Researcher: The target is a fungal-type protein kinase domain-containing protein from Opisthokonta, possibly just one domain of it. Our binder is a nanobody, numbered sequentially along its chain.

Target: MDEKYVLDWLIKVINQLSQFAEDHDLTRTPARRRLAQPAQPIAGSIAKRKLDVGFVDNPDSTPDKKYKWSEILVPGKLKNDRKYDIPSGARLDLARYAREVFSAQDDRRFVLGFTLCGPILRVWEFDRCGGIASDGININKDGLRFISVMLGFLFMDRS

Starting nanobody: EVQLVESGGGLVQAGESLRLSCAASGSISGLILHGWYRQPPGKQREGVAAILTFGLLMYAESVKGRFAISKANAKNTVYLQMNSLRPEDTAVYYCKVSDDDGSYWGQGTQVTVSS

What is the site like?

Modeller: It spans target strands carrying Val123, Glu125 and Ile132, a helix including Leu144 to Phe155, and neighbouring loops. Structures and binding outcomes alike are predictions from modelled complexes, not measurements. Replaced residues are always the nanobody's, and the residues they touch are the target's.

Researcher: The first round combines Ile32→Phe and Leu33→Met in CDR1 with Phe54→Leu in CDR2. The old residues touch Phe110, Glu125, and Val149 plus Gly152, respectively. Is the target predicted to be bound more firmly?

Modeller: Yes, more firmly, and this becomes the running best. The pose shifts: Leu54 sits against Leu144 and Ser148, with a backbone hydrogen bond to Arg145. Met33 still meets Glu125, and Phe32 grazes Met156. Leucine may fit the helix better, but no single replacement can be credited.

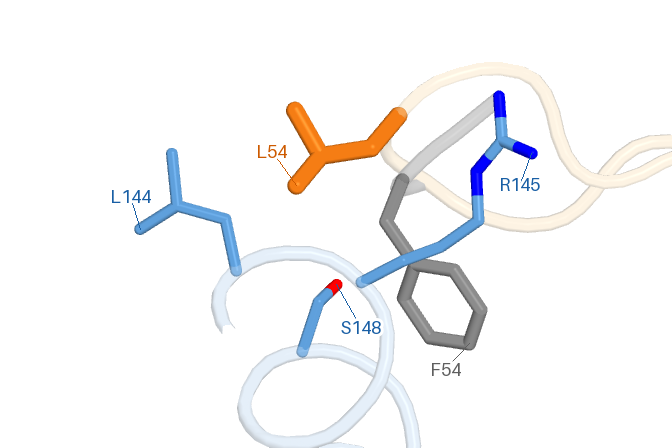
Phe54→Leu by Leu144, Arg145 and Ser148, with the old binder laid onto the new pose; old side chains are gray, new ones orange and target residues blue. Here and below, any dashes link polar atoms that lie close in one sampled model; a bond that most other predictions lack is treated as absent in the text.

Researcher: Would you expect Thr53→Ile, in CDR2, to destabilise the complex? The threonine rests against Ser148.

Modeller: Yes, it is likely much destabilised, and no reliable pose emerges. A small polar side chain probably suits that serine better than a larger, purely hydrophobic one.

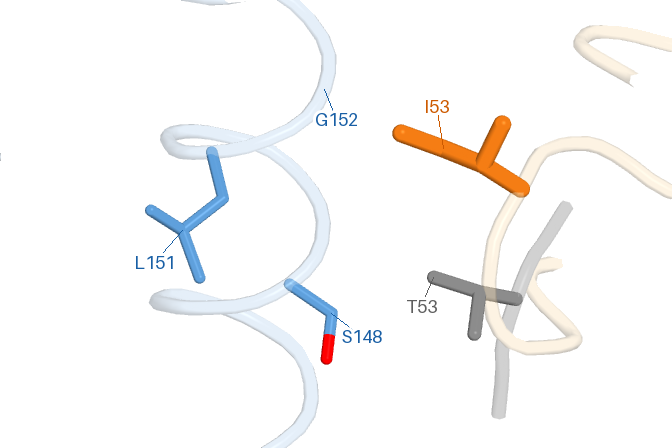
Thr53→Ile near Ser148, Leu151 and Gly152.

Researcher: In CDR3, Lys96 hydrogen-bonds to the backbone of Ser159. Does Lys96→Trp retain less predicted affinity than the running best?

Modeller: Yes, far less, with no dependable placement. A rigid indole presumably cannot reproduce lysine's reach, and it removes a positive charge near acidic Glu125.

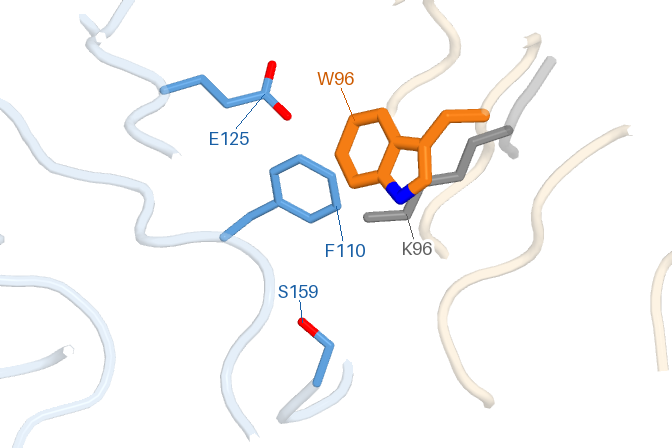
Lys96→Trp near Phe110, Glu125 and Ser159.

Researcher: Consider Ser27→Asp, Leu54→Phe and Tyr59→Ile. Ser27 in CDR1 has no steady contact, Leu54 holds the helix, and Tyr59 in CDR2 makes a backbone hydrogen bond with Ala133. Is modelled binding firmer?

Modeller: No, much weaker, and the pose is uncertain. Phenylalanine may fit poorly in the shifted arrangement, though the other replacements could equally be responsible.

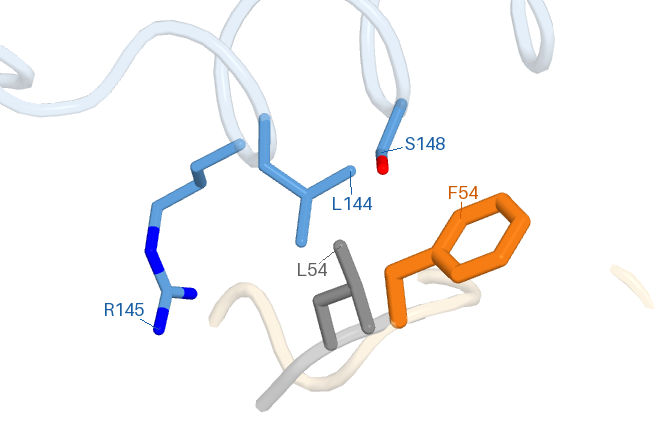
Leu54→Phe near Leu144, Arg145 and Ser148.

Researcher: Leu56 in CDR2 lies against Ser134, Ile137 and Arg145. Should Leu56→Pro destabilise the complex?

Modeller: Yes, severely, by prediction; no convincing pose remains. Proline probably cannot reach across from strand to helix, and it constrains the loop's backbone.

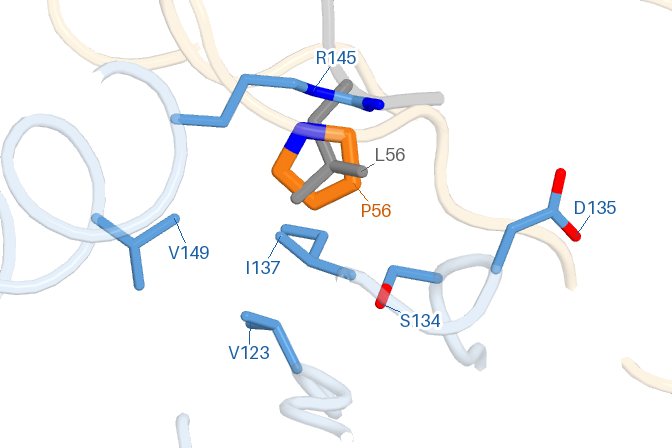
Leu56→Pro near Ser134, Ile137 and Arg145.

Researcher: Ala50 in CDR2 just brushes Ile132. Does Ala50→Pro lower the expected affinity?

Modeller: Yes, greatly, and the binder cannot be placed reliably. With so little contact to lose, I suspect proline distorts the strand leading into the loop.

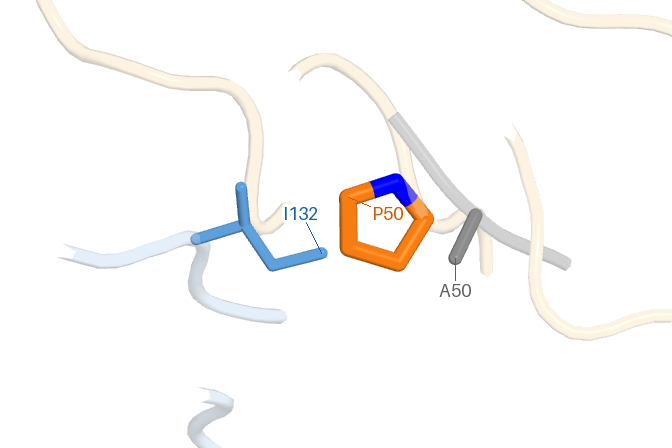
Ala50→Pro near Ile132, laid onto the earlier pose.

Researcher: Take Tyr59→Ile with Asp101→Tyr and Ser103→Lys in CDR3. Tyr59 has its Ala133 bond, Asp101 forms a salt bridge with Arg28, and Ser103 grazes Asp157 and Ser159. Do the predictions show a firmer hold?

Modeller: No, a far looser one, without a trustworthy pose. Losing the salt bridge could matter, but Tyr59→Ile has now appeared in two large losses, so the cause is unresolved.

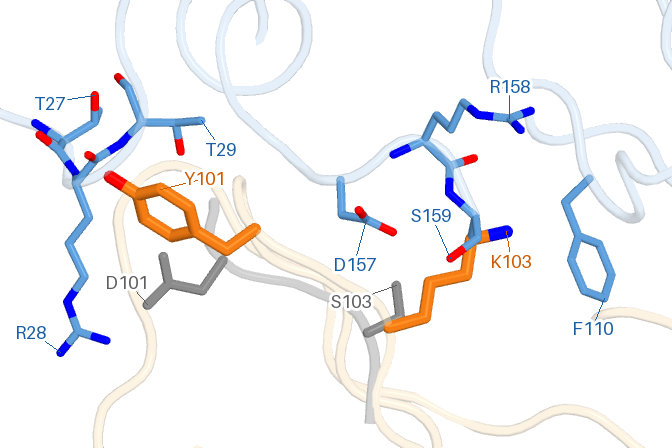
Ser103→Lys and Asp101→Tyr near Arg28, Asp157 and Ser159, laid onto the earlier pose.

Researcher: Asp100 in CDR3 leans on Phe155. Would you expect Asp100→Thr to destabilise the complex?

Modeller: No, it is likely stabilised, and Thr100 joins the running best. It touches Phe155 only lightly, and the binder's Asp99 loses a backbone bond with Asp157, so contacts don't explain the gain. Perhaps a neutral residue is more comfortable beside an aromatic ring and an acidic neighbour.

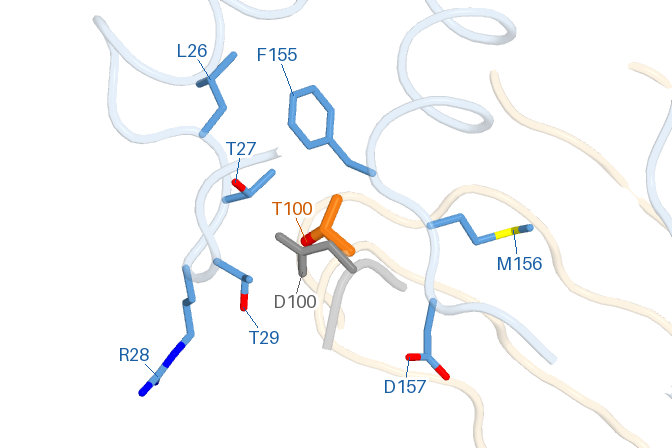
Asp100→Thr near Phe155, Met156 and Asp157.

Researcher: What about Ala50→Phe, with Gly102→Leu and Ser103→Gln in CDR3? The old residues lightly touch Ile132, Asp157 and Ser159, respectively. Is less affinity predicted?

Modeller: Yes, far less. Phe50 presses on Glu125 and Ile132, Leu102 merely skims Asp157, and Gln103 finds no steady partner. The binder's Gly47 loses its backbone hydrogen bond to Asp127. The ring may crowd the interface, though it isn't tested alone here.

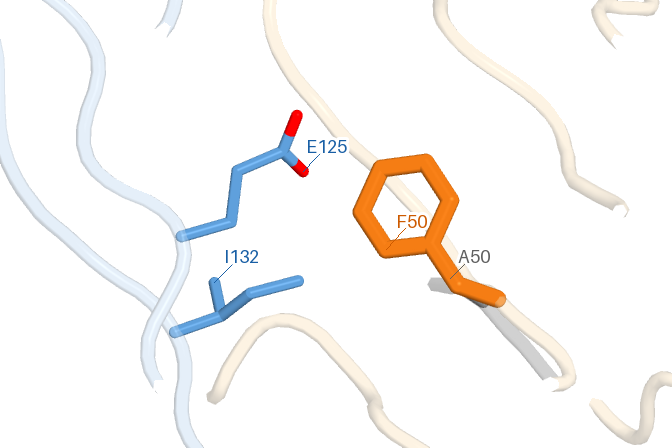
Ala50→Phe beside Glu125 and Ile132.

Researcher: Leu54 nestles against Leu144, Arg145 and Ser148. I'm curious whether Leu54→Trp binds more firmly in the model.

Modeller: No, much less firmly. Trp54 lies on Ser148 and Gly152 instead, without the Arg145 backbone bond, and the binder's Thr53 and Leu56 lose helix contacts. The indole seems too large for leucine's seat.

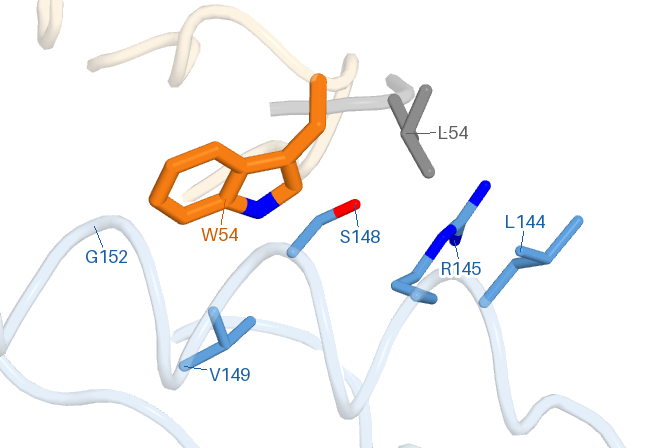
Leu54→Trp among Leu144, Arg145, Ser148 and Gly152.

Researcher: Leu52 in CDR2 touches Val123, Leu56 meets Ser134, Ile137 and Arg145, and Thr100 grazes Phe155. Would Leu52→Ile, Leu56→Tyr and Thr100→Asp together be destabilising?

Modeller: Yes, the predicted loss is large, with no settled pose. Restoring aspartate undoes an earlier gain, and tyrosine may overfill position 56, but their shares can't be separated from that of Ile52.

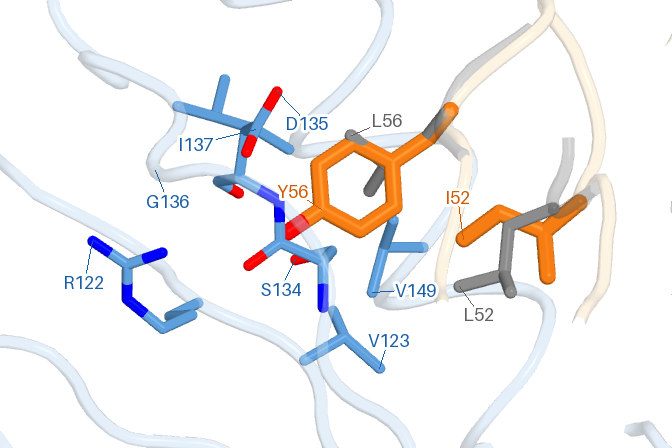
Leu56→Tyr and Leu52→Ile near Val123, Ser134 and Ile137, laid onto the earlier pose.

Researcher: Met58 in CDR2 spreads over Val123, Trp124, Ile132, Ala133 and Ser134. Does Met58→His retain less computed affinity?

Modeller: Yes, much less, and its placement is unreliable. Flexible, nonpolar methionine can follow this largely hydrophobic strand surface, which a stiff polar ring probably cannot.

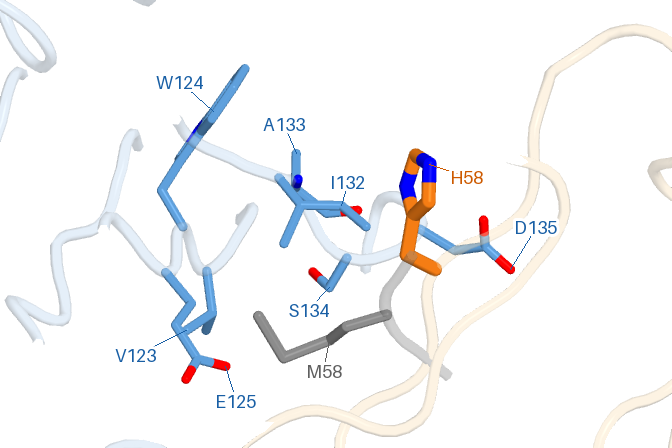
Met58→His near Val123, Trp124, Ile132 and Ala133.

Researcher: Now Phe32→Leu, Tyr59→Asn and Thr100→Lys. Phe32 currently covers Gly152, Phe153 and Met156, Tyr59 bonds with Ala133, and Thr100 skims Phe155. Is a firmer complex predicted?

Modeller: No, a far weaker one, lacking a credible pose. Leucine may cover less of the helix, or Tyr59's ring may support the backbone that meets Ala133. Lys100 could also contribute.

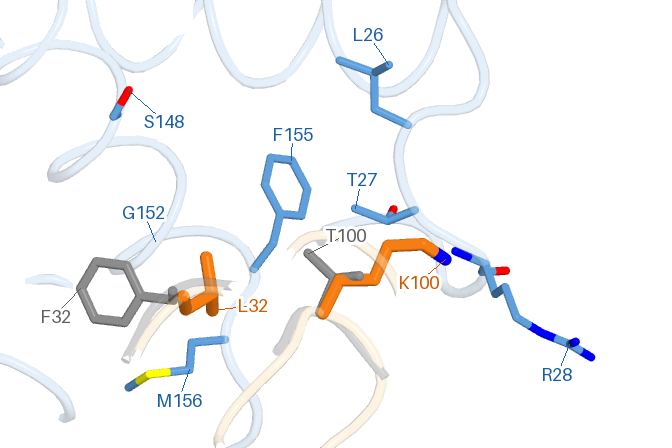
Phe32→Leu and Thr100→Lys near Gly152, Phe155 and Met156, laid onto the earlier pose.

Researcher: Would you expect Leu56→Tyr, with Ser98→Asp and Asp101→Glu in CDR3, to destabilise the complex? Leu56 spans Ser134, Ile137 and Arg145, while Ser98 brushes Met156 and Asp101 brushes Arg28.

Modeller: Yes, likely by a wide margin, and no clear pose results. Tyrosine is again a suspect, but Asp98 would also bring negative charge toward Glu125 and Asp157.

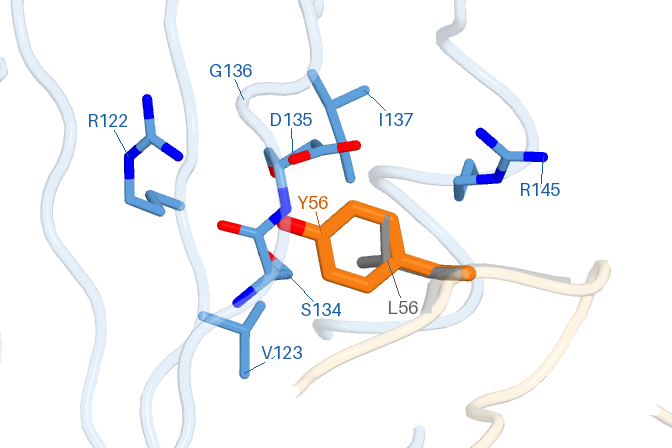
Leu56→Tyr near Ser134, Ile137 and Arg145, laid onto the earlier pose.

Researcher: Does Ser98→Arg, replacing that light touch on Met156, retain less predicted affinity than the running best?

Modeller: No, it holds more, and Arg98 is carried forward. It lies along Leu112, Met156, Asp157 and Ser159, forms a salt bridge with Glu125, and hydrogen-bonds to Asp157's backbone. The binder's Leu31 and Met33 gain contacts, while Phe32 loses its own. Arginine's length and charge appear to suit this partly hydrophobic, partly acidic patch.

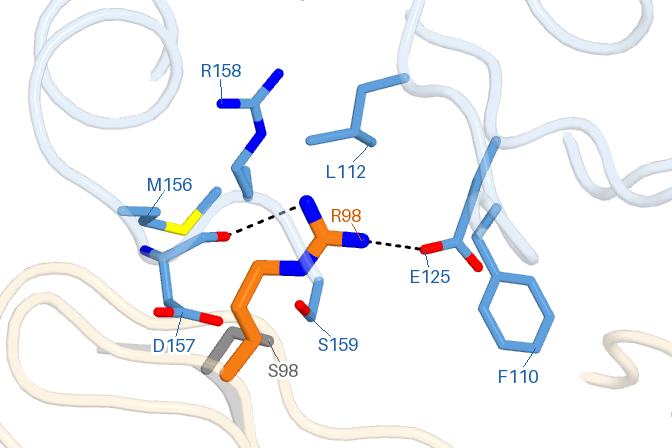
Ser98→Arg among Leu112, Glu125, Met156 and Asp157.

Researcher: Ala50 still only grazes Ile132. Does Ala50→Tyr leave the target more firmly bound in the model?

Modeller: No, far less firmly. Tyr50 contacts Ile132 and hydrogen-bonds to Glu125, but the pose shifts. The binder's Leu31 leaves Leu151 and Phe155, and Met33 leaves Leu112. As may have happened with phenylalanine, the bulk seems to cost more than its contacts return.

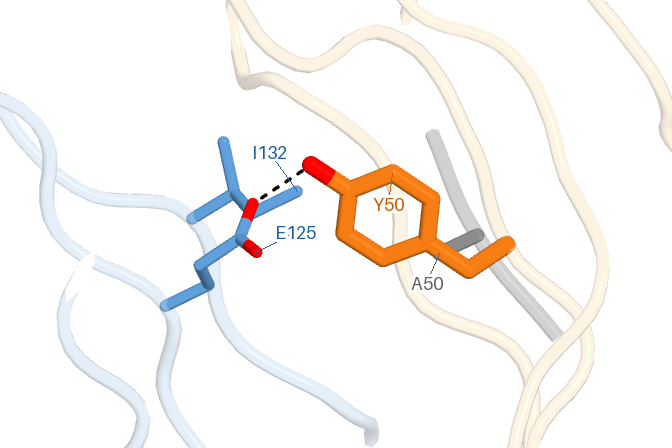
Ala50→Tyr beside Glu125 and Ile132.

Researcher: Leu56 now touches Val123, Ser134, Ile137 and Arg145. Would you expect Leu56→Ile to be destabilising?

Modeller: No, stability likely stays about the same, so the running best keeps leucine. Ile56 retains Ile137 and Arg145 but not the other two. An aliphatic side chain of equal size apparently suffices.

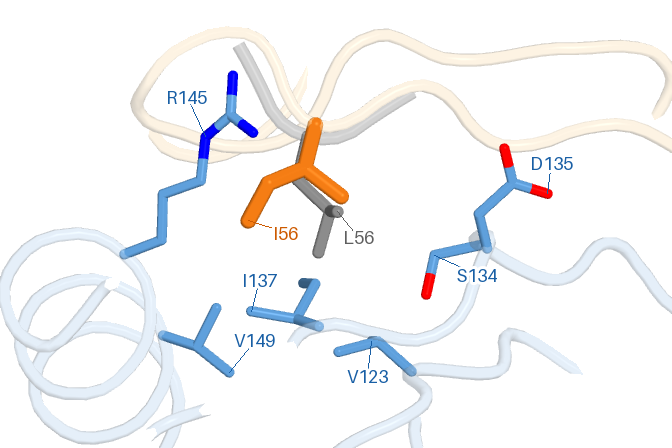
Leu56→Ile near Val123, Ser134, Ile137 and Arg145.

Researcher: Which design is best overall?

Modeller: The one carrying Ile32→Phe, Leu33→Met, Phe54→Leu, Asp100→Thr and Ser98→Arg. It is predicted to bind far better than the start, with a confidently modelled interface.

Final nanobody: EVQLVESGGGLVQAGESLRLSCAASGSISGLFMHGWYRQPPGKQREGVAAILTLGLLMYAESVKGRFAISKANAKNTVYLQMNSLRPEDTAVYYCKVRDTDGSYWGQGTQVTVSS

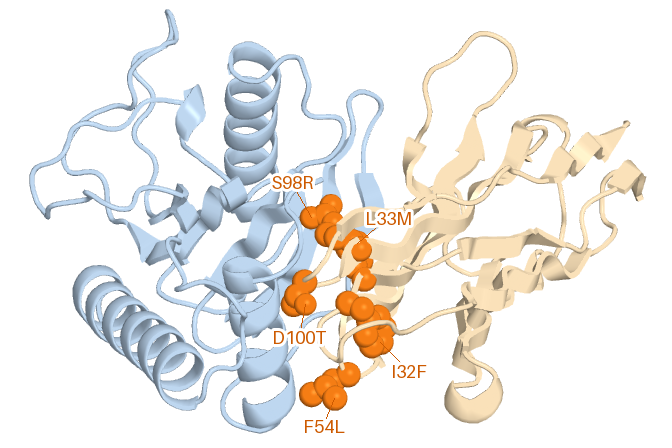
The whole final complex, with the target pale blue, the binder pale orange and side chains differing from the start as orange spheres.

Researcher: What does this target want from a binder?

Modeller: The predictions favor a close-fitting, largely aliphatic CDR2. That means the binder's Leu54 and small, polar Thr53 against the helix, leucine or isoleucine at 56, and flexible Met58 across the strands. Tyr59 pairs its backbone with the target's Ala133, though it is never varied alone.

In CDR3 they favor long, positive side chains: Arg98 reaching the target's Glu125, and Lys96 reaching the backbone of its Ser159. At 100, neutral threonine is preferred to aspartate. The binder's Leu31 and Met33 add hydrophobic packing, and its framework Tyr37 and Trp105 rest on the target's Phe110.

They favor keeping position 50 small, and avoiding proline at 50 or 56, isoleucine at 53, tryptophan at 54 or 96, and histidine at 58. A new contact appears worthwhile only when the rest of the interface can stay well seated.